# Reading the interface of a minibinder, one round at a time

The target is an Immunity protein 63 domain-containing protein from Clostridium: MVTLKNALKELSVKVDERVASNIKLFGTTEIDENIGELIYLISTKLADQFEYENKLDIPTCNCIFTDSNEVTFVLDSNEDACYIRFCVYPIHKWTRNNLSKIKIMVNLLEELCRFYWNLEDEVQVSYKLLEIMKRVNQRLELEHFYDPDYIEHLYNLGYKSK

The starting design is a 64-residue minibinder: NIEVFLITEEEYEEIREELKSYGMTQFGLRKLLKEKEKKLGKRAFKKFALAGLAILIEYLWNKD

The predicted pose of the binder on its target:
């Protein structure tokens, strides 16, 4: 017998006003201030990208920040489809393992790219992330966000898909 | 409000196997849930979605 419970609370972390209705944040515990600032920055870059693309009908993404591997929760919202509009982030695993700010940013943004642009393909996700970040700085390249081995992996996938 | 759903271990493992066939990823779970939403009533879908999320979260935590 498995018991499923909803223990999520809406977090106090702020997002860019332009996407406040599109990005909702939930977790079992509050998020570190430095991570909260990173989330705000990401929301700003997503908002810029949505505007650039004139993207319409942007759904709400329920971002779930977990603090353990034992999780029993439900997103309880006004809408029946809330359970398919999510991104899950084991944030406390990343901070416990001393993941760099850049790697945390990449992890957060990649899943949002997968969600908003319906991307399954690793190559498509990484290039969408780069496209978003280039709005901040045109000189940014994959090497600023990904390890050389992972970049080679992406190139190999691109070769095979062609 | 806290809602409590009971699911058998057999049902839970069946959901895990279905998720594996879609891929143990957030994208895979979203695809699976979109299909189940069309077929299940609201309460059954909620239970399925909860189980799927729990399975995925456990997987993502244990994955290196």
């Amino acid at each position: 017998m498995v018991t499923l419970k909803n223990a999520l609370k809406e977090l106090s972390v702020k997002v860019d006003e332009r996407v406040a209705s599109n990005i909702k944040l939930f977790g079992t515990t509050e998020i570190d201030e430095n991570i909260g600032e990173l989330i705000y920055l990401i929301s700003t870059k997503l908002a810029d990208q949505f505007e650039y693309e004139n993207k319409l009908d942007i759904p709400t993404c329920n971002c779930i920040f977990t603090d353990s591997n034992e999780v029993t929760f439900v997103l309880d919202s006004n809408e029946d489809a809330c359970y398919i509009r999510f991104c899950v982030y084991p944030i406390h695993k990343w901070t416990r393992n001393n993941l760099s700010k850049i790697k945390i940013m990449v992890n957060l943004l990649e899943e949002l790219c997968r969600f908003y642009w319906n991307l399954e393909d690793e190559v498509q996700v990484s290039y969408k992330l780069l496209e978003i970040m280039k709005r901040v700085n045109q000189r940014l390249e994959l090497e600023h966000f990904y390890d050389p081995d992972y970049i080679e992996h992406l190139y190999n996938l691109g070769y095979k898909s062609k | 409000n806290i809602e409590v759903f009971l699911i058998t271990e057999e049902e839970y493992e069946e959901i895990r196997e279905e998720l594996k066939s879609y891929g143990m990823t957030q994208f895979g779970l979203r695809k699976l849930l979109k299909e189940k939403e069309k077929k299940l009533g609201k309460r059954a879908f909620k239970k399925f979605a909860l189980a799927g999320l729990a399975i995925l979260i456990e997987y993502l935590w244990n994955k290196d």

At the site, the binder's first strand pairs with target V2 and L4. Its second helix lies across target I84, F86 and V88 and reaches the loop from N118 to E120. Its third helix runs from target Y83, past F73, to the surface around D67 and K93.

All structures and binding outcomes here come from computed models of the complex, not from measurements. Each round is compared with the baseline, the best design so far, and only replacements that improve on it are carried forward.

## Helix contacts and the N-terminal segment

Round 1 makes the replacement K31P, and its predicted effect on binding is negative. Binder K31, in the second helix, only grazes target E120, yet the variant cannot be placed reliably on the target. Proline lacks the backbone NH that a helix uses for hydrogen bonding, so a distorted helix is the likely cause.

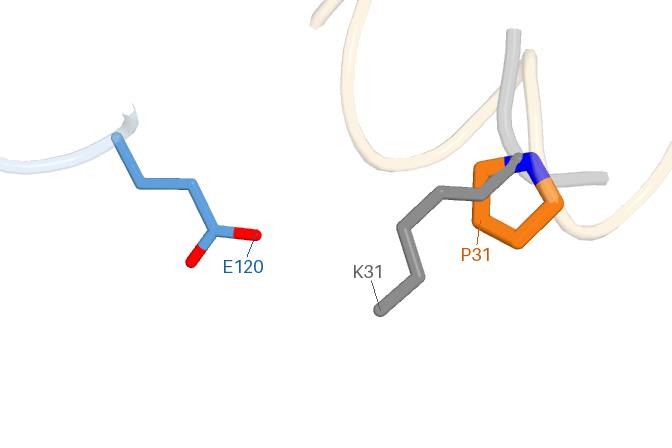
K31P near target E120, with the old side chain in gray, the new one in orange and the target in blue. Throughout, dashed lines are the polar contacts of just the one model drawn; only those that persist from model to model count as bonds in the text.

In round 2, one would expect the K46L variant to bind about as tightly as the baseline. Lysine and leucine both rest against target Y83 from the third helix, suggesting that a hydrocarbon chain suffices here. K46 stays.

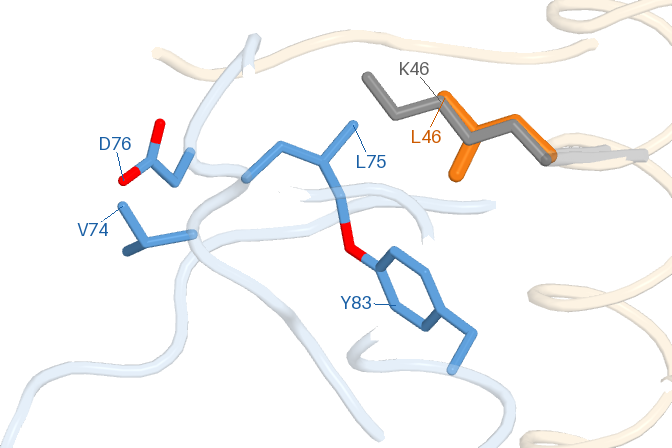
K46L with target V74, L75, D76 and Y83.

Given Y12F in round 3, the model expects essentially unaltered binding. Either ring, projecting from the first helix, lies against target V2, so the tyrosine hydroxyl appears to add little.

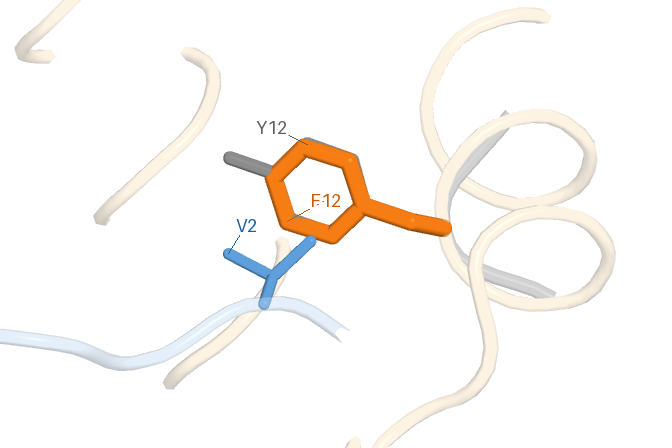
Y12F beside target V2.

Round 4 tries E3L+L29K, which is predicted to reduce binding. Binder E3, in a loop, has only a glancing contact with target L4, while L29 in the second helix sits against target F86. The variant has no convincing bound arrangement. A charge beside that aromatic ring is a plausible cause, but the two replacements are not tested separately.

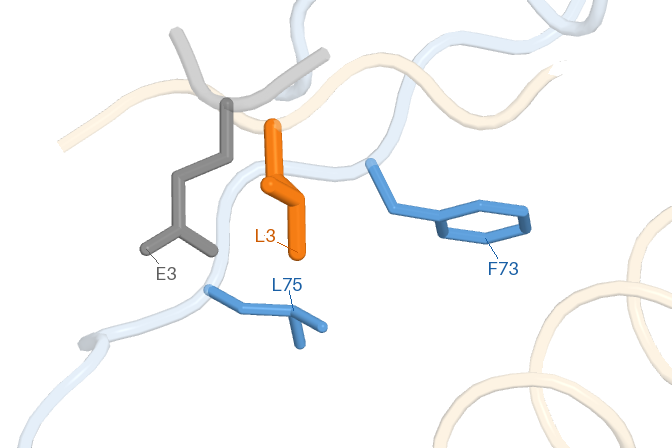
E3L, part of E3L+L29K, with target F73 and L75.

The computed effect of R30Y in round 5 is negative. Binder R30 stretches along target I84, F86 and F115 and hydrogen-bonds to the F86 backbone. With tyrosine, the binder's placement becomes uncertain. A rigid ring probably cannot reproduce arginine's combination of a flexible packing surface and a hydrogen-bonding tip.

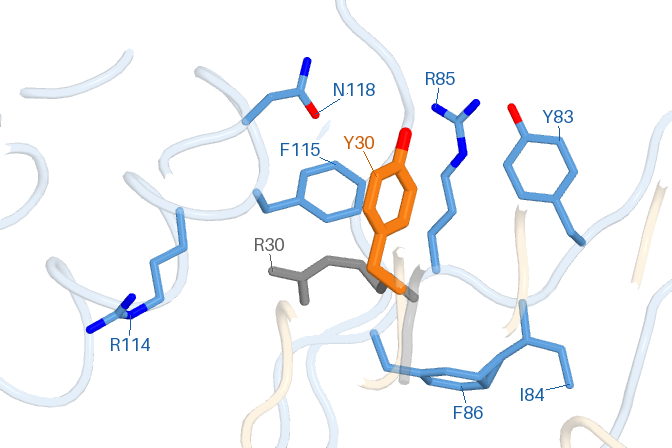
R30Y among target I84, F86, F115 and their neighbors.

In round 6, one would expect the L6E variant to bind more tightly than the baseline. This strand position contacts target M1 before and after, and far away binder L60 gains a backbone hydrogen bond to target K93. Glutamate may suit a partly exposed strand better, but the local contacts do not explain the gain. L6E joins the baseline.

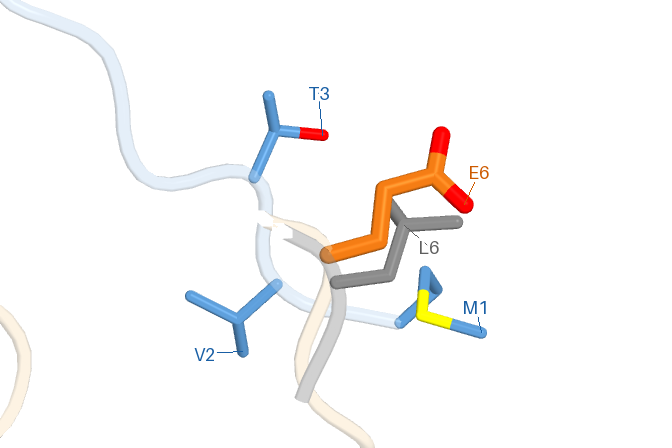
L6E with target M1, V2 and T3.

## The helices where they meet the target's loops

Given A54L+W61L in round 7, the model expects diminished binding. In the third helix, A54 brushes target L4 and V71, whereas W61 spreads across target D67, S68, N69, P90, H92 and K93. No dependable complex emerges for the variant. Leucine may crowd position 54, cover too little at position 61, or both.

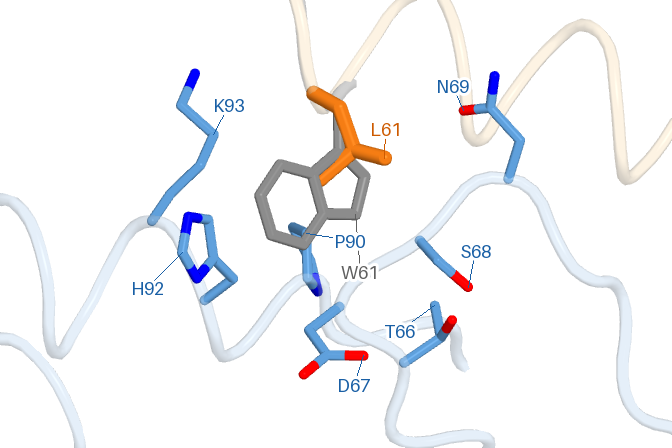
W61L, part of A54L+W61L, with target D67, S68, N69, P90, H92 and K93.

What F27Y does to predicted binding in round 8 is essentially nothing. Both rings lie against target N118, L119 and E120, and the added hydroxyl seems to be accommodated without finding a useful partner.

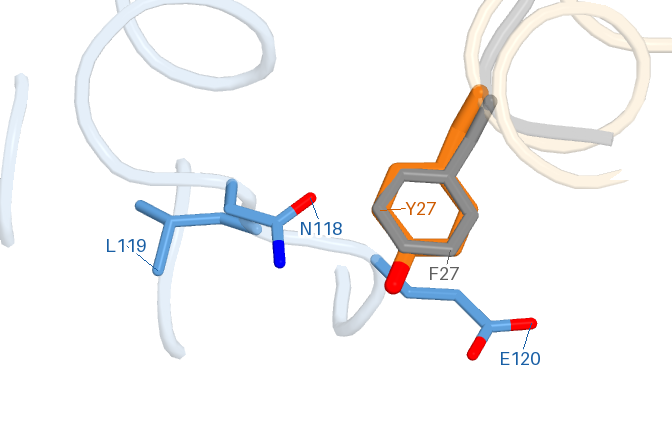
F27Y against target N118, L119 and E120.

In round 9, the predicted effect of Q26N is strongly positive. Binder Q26, in the second helix, contacts target C87, V88 and E111 and hydrogen-bonds to the V88 backbone. Asparagine keeps all of this and adds a hydrogen bond to E111. In the third helix, L56 now meets target V88, and L60 meets target P90 while giving up its backbone bond to K93. One methylene shorter, the side chain plausibly positions its amide better and lets the neighboring helix settle closer. Q26N joins L6E in the baseline.

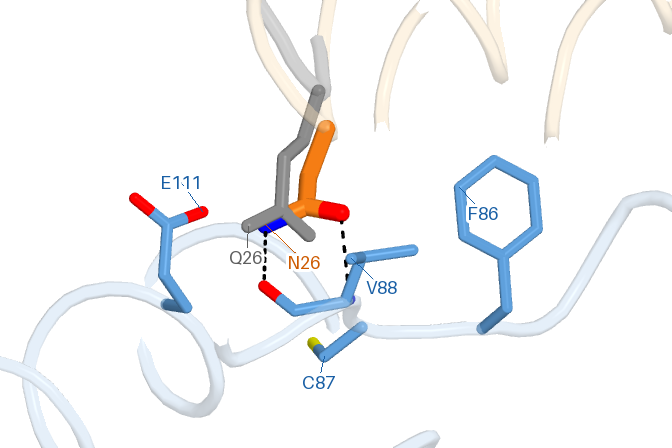
Q26N with target F86, C87, V88 and E111.

## Around the paired strands

One would expect round 10's V4T variant to bind about as well as the baseline. Binder V4, in a loop, skims target T3, L4 and K5. Threonine, similar in shape but polar, leans more firmly on K5 without evident benefit, so the baseline is unchanged.

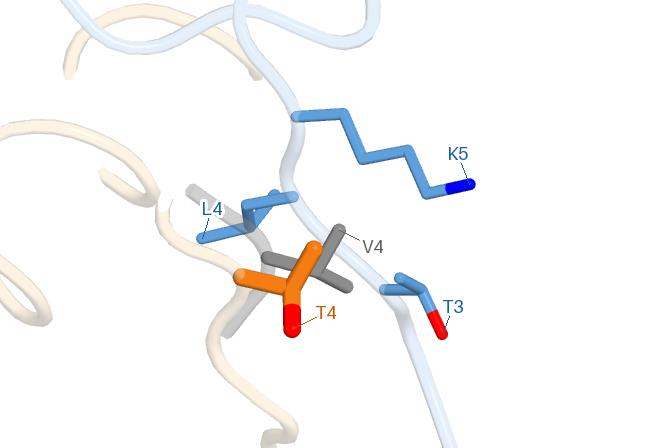
V4T with target T3, L4 and K5.

Given E6F in round 11, modelled binding is diminished. Glutamate rests on target M1, but phenylalanine finds no lasting contact, and neighboring binder F5 loses its backbone hydrogen bond to target L4. The bulky ring may disturb the strand pairing. Both hydrophobic residues seen at position 6 fare worse than glutamate.

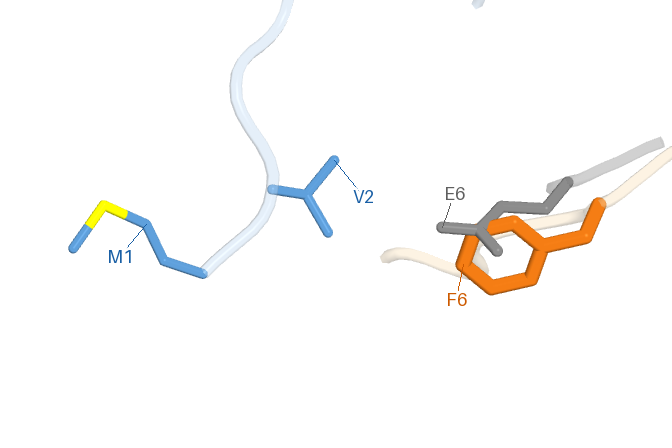
E6F with target M1 and V2.

Round 12 combines V4T+Y12K, which is predicted to improve binding. The direct contacts are faint: binder T4 brushes target L4, and K12 only grazes target V2, where tyrosine packed. Elsewhere, salt bridges appear between binder K31 and target E120 and between binder D64 and target K93. Since V4T alone is neutral, Y12K or the combination is probably responsible, though how the distant bridges arise is unclear. Both replacements enter the baseline.

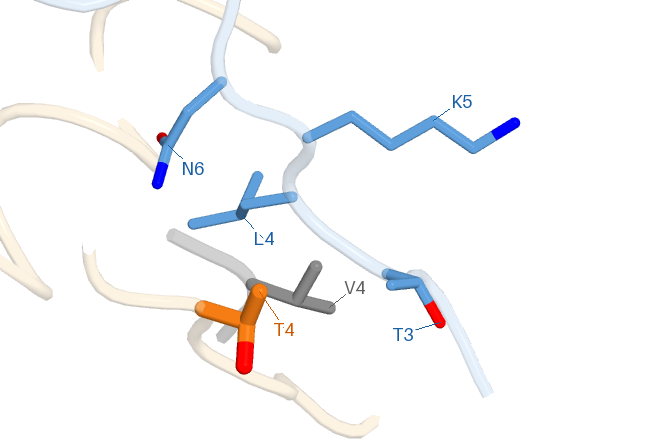
V4T, part of V4T+Y12K, with target T3, L4, K5 and N6.

## Along the third helix

The computed effect of W61F in round 13 is negative. Phenylalanine keeps the contacts with target D67, S68, N69 and K93 but loses P90, H92 and R96, which tryptophan reaches in this baseline. The salt bridges of binder K31 and D64 also disappear, although L60 regains its backbone bond to target K93. The smaller ring apparently cannot span this surface.

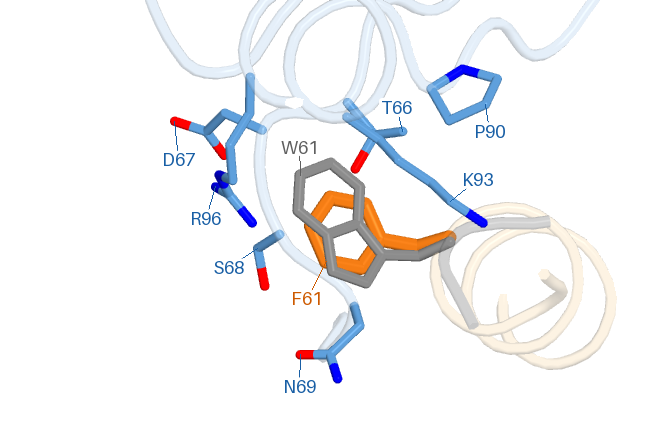
W61F with target D67, S68, N69, P90, K93 and R96.

In round 14, one would expect the W61K variant to bind more weakly. Lysine lies against target D67 and hydrogen-bonds to its backbone and to N69, but the rest of tryptophan's footprint is lost, and binder L56 leaves target V88. New polar bonds seem a poor exchange for the broad indole ring.

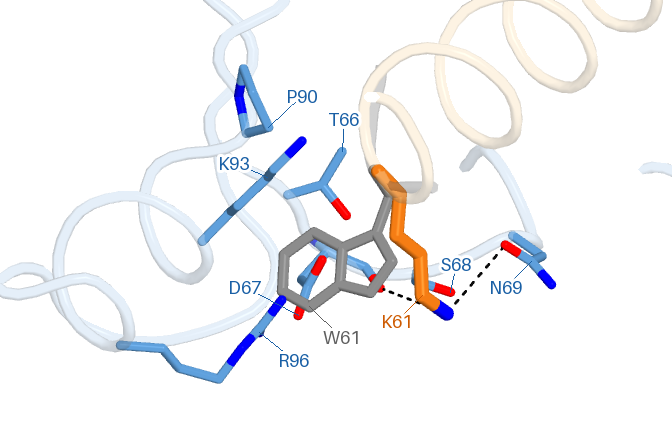
W61K with target D67, S68, N69, P90, K93 and R96.

Given L50R in round 15, the model expects little change in binding. Leucine contacts target F73, whereas arginine lies against target Y83 and hydrogen-bonds to it. Binder L53 also picks up Y83, while D64 loses its salt bridge to target K93. Gains and losses may cancel, and L50 stays.

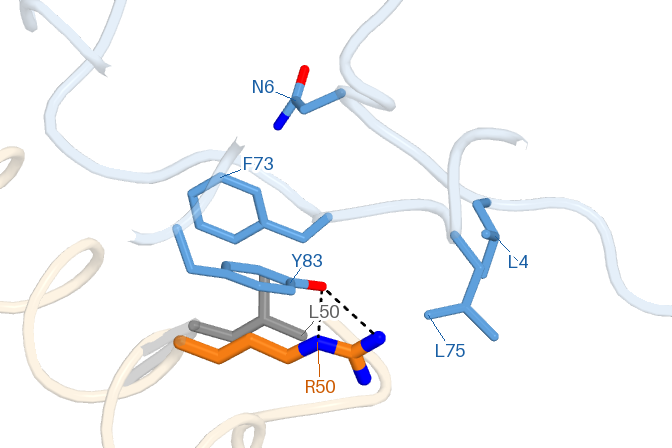
L50R with target L4, N6, F73, L75 and Y83.

## Along the second helix

Round 16 applies K31P to the current baseline, and it reduces predicted binding sharply. Binder K31 now forms a salt bridge with target E120, and proline again leaves the complex without a reliable arrangement. Losing the bridge on top of straining the helix may explain why the penalty exceeds that of round 1.

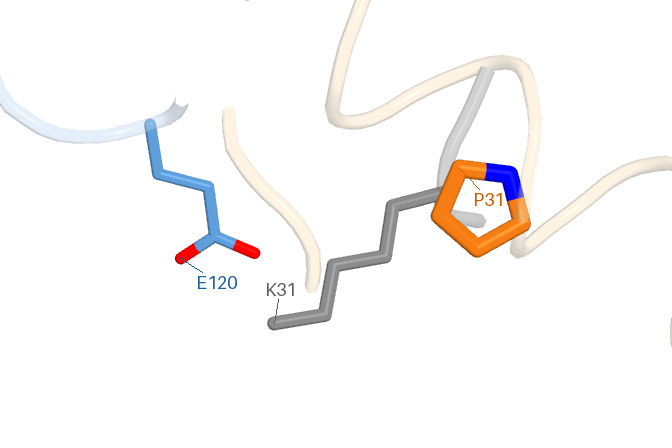
K31P beside target E120.

In round 17, the predicted effect of L29Y is strongly negative. Tyrosine still contacts target F86, as leucine does, but binder R30 and L33 lose their packing against that ring, and binder E37 parts from target I84. The larger side chain probably wedges the helix away. A replacement can thus keep its own contact while costing its neighbors theirs.

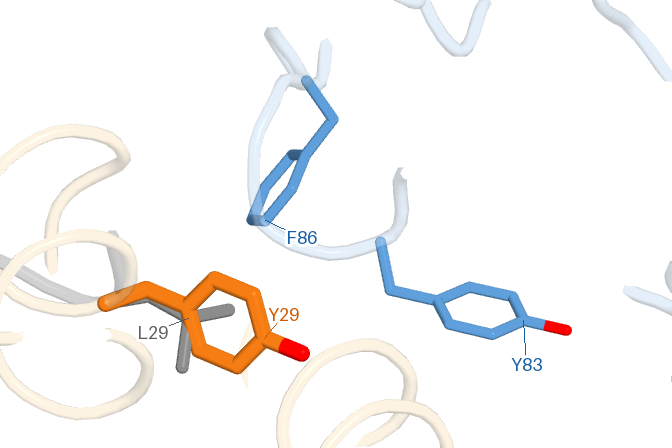
L29Y with target Y83 and F86.

One would expect the K34R variant of round 18 to bind about as tightly as the baseline. Both long, positively charged side chains lie against target I84, and the guanidinium group appears to add nothing. K34 stays.

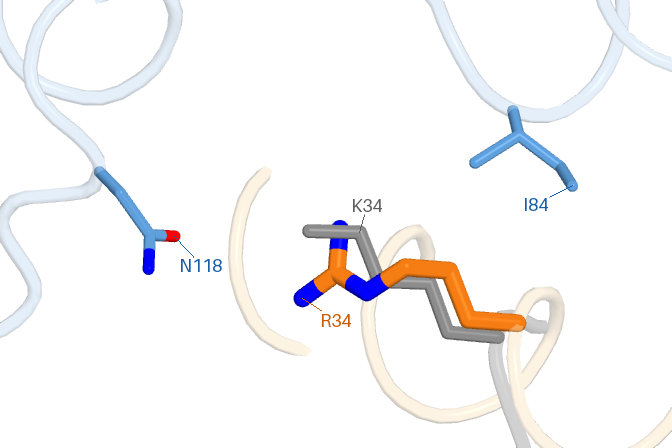
K34R with target I84 and N118.

## The interface as a whole

The best design carries V4T+L6E+Y12K+Q26N and is predicted to bind far better than the start, with a confidently modelled interface: NIETFEITEEEKEEIREELKSYGMTNFGLRKLLKEKEKKLGKRAFKKFALAGLAILIEYLWNKD

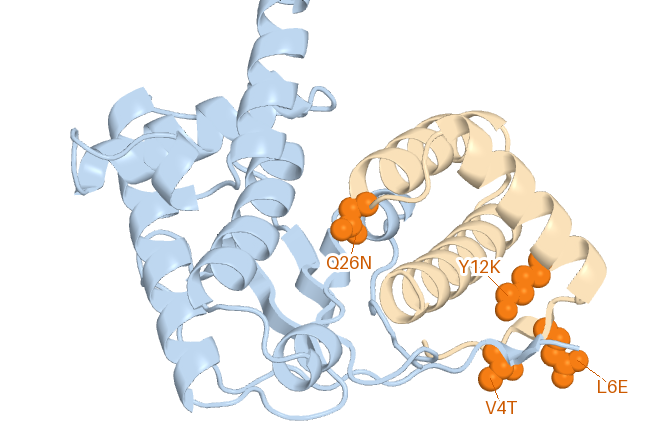
The final complex, with the target in pale blue, the binder in pale orange and the side chains that differ from the start as orange spheres.

The predictions favor a binder that covers target F73, Y83, I84, F86 and V88 with closely fitted nonpolar side chains, here L29, L33, F45, L53, L56, I57 and L60. At binder position 29, leucine is strongly preferred to tyrosine. Polar anchors border this patch: a short amide at binder position 26 bonds to target E111 and the V88 backbone, and arginine at 30 bonds to the target F86 backbone. Position 61 favors tryptophan, broad enough to reach from target D67 to R96.

At the edges, the models favor intact backbone pairing of binder F5 and I7 with target L4 and V2, glutamate at binder position 6, and threonine at 4 together with lysine at 12. Salt bridges from binder K31 and D64 to target E120 and K93 accompany the best result. Binder positions 27, 34, 46 and 50 tolerate the alternatives tried without gaining from them. The predictions argue against proline within the second helix, the aromatic replacements tried at 6, 29 and 30, and smaller side chains at 61.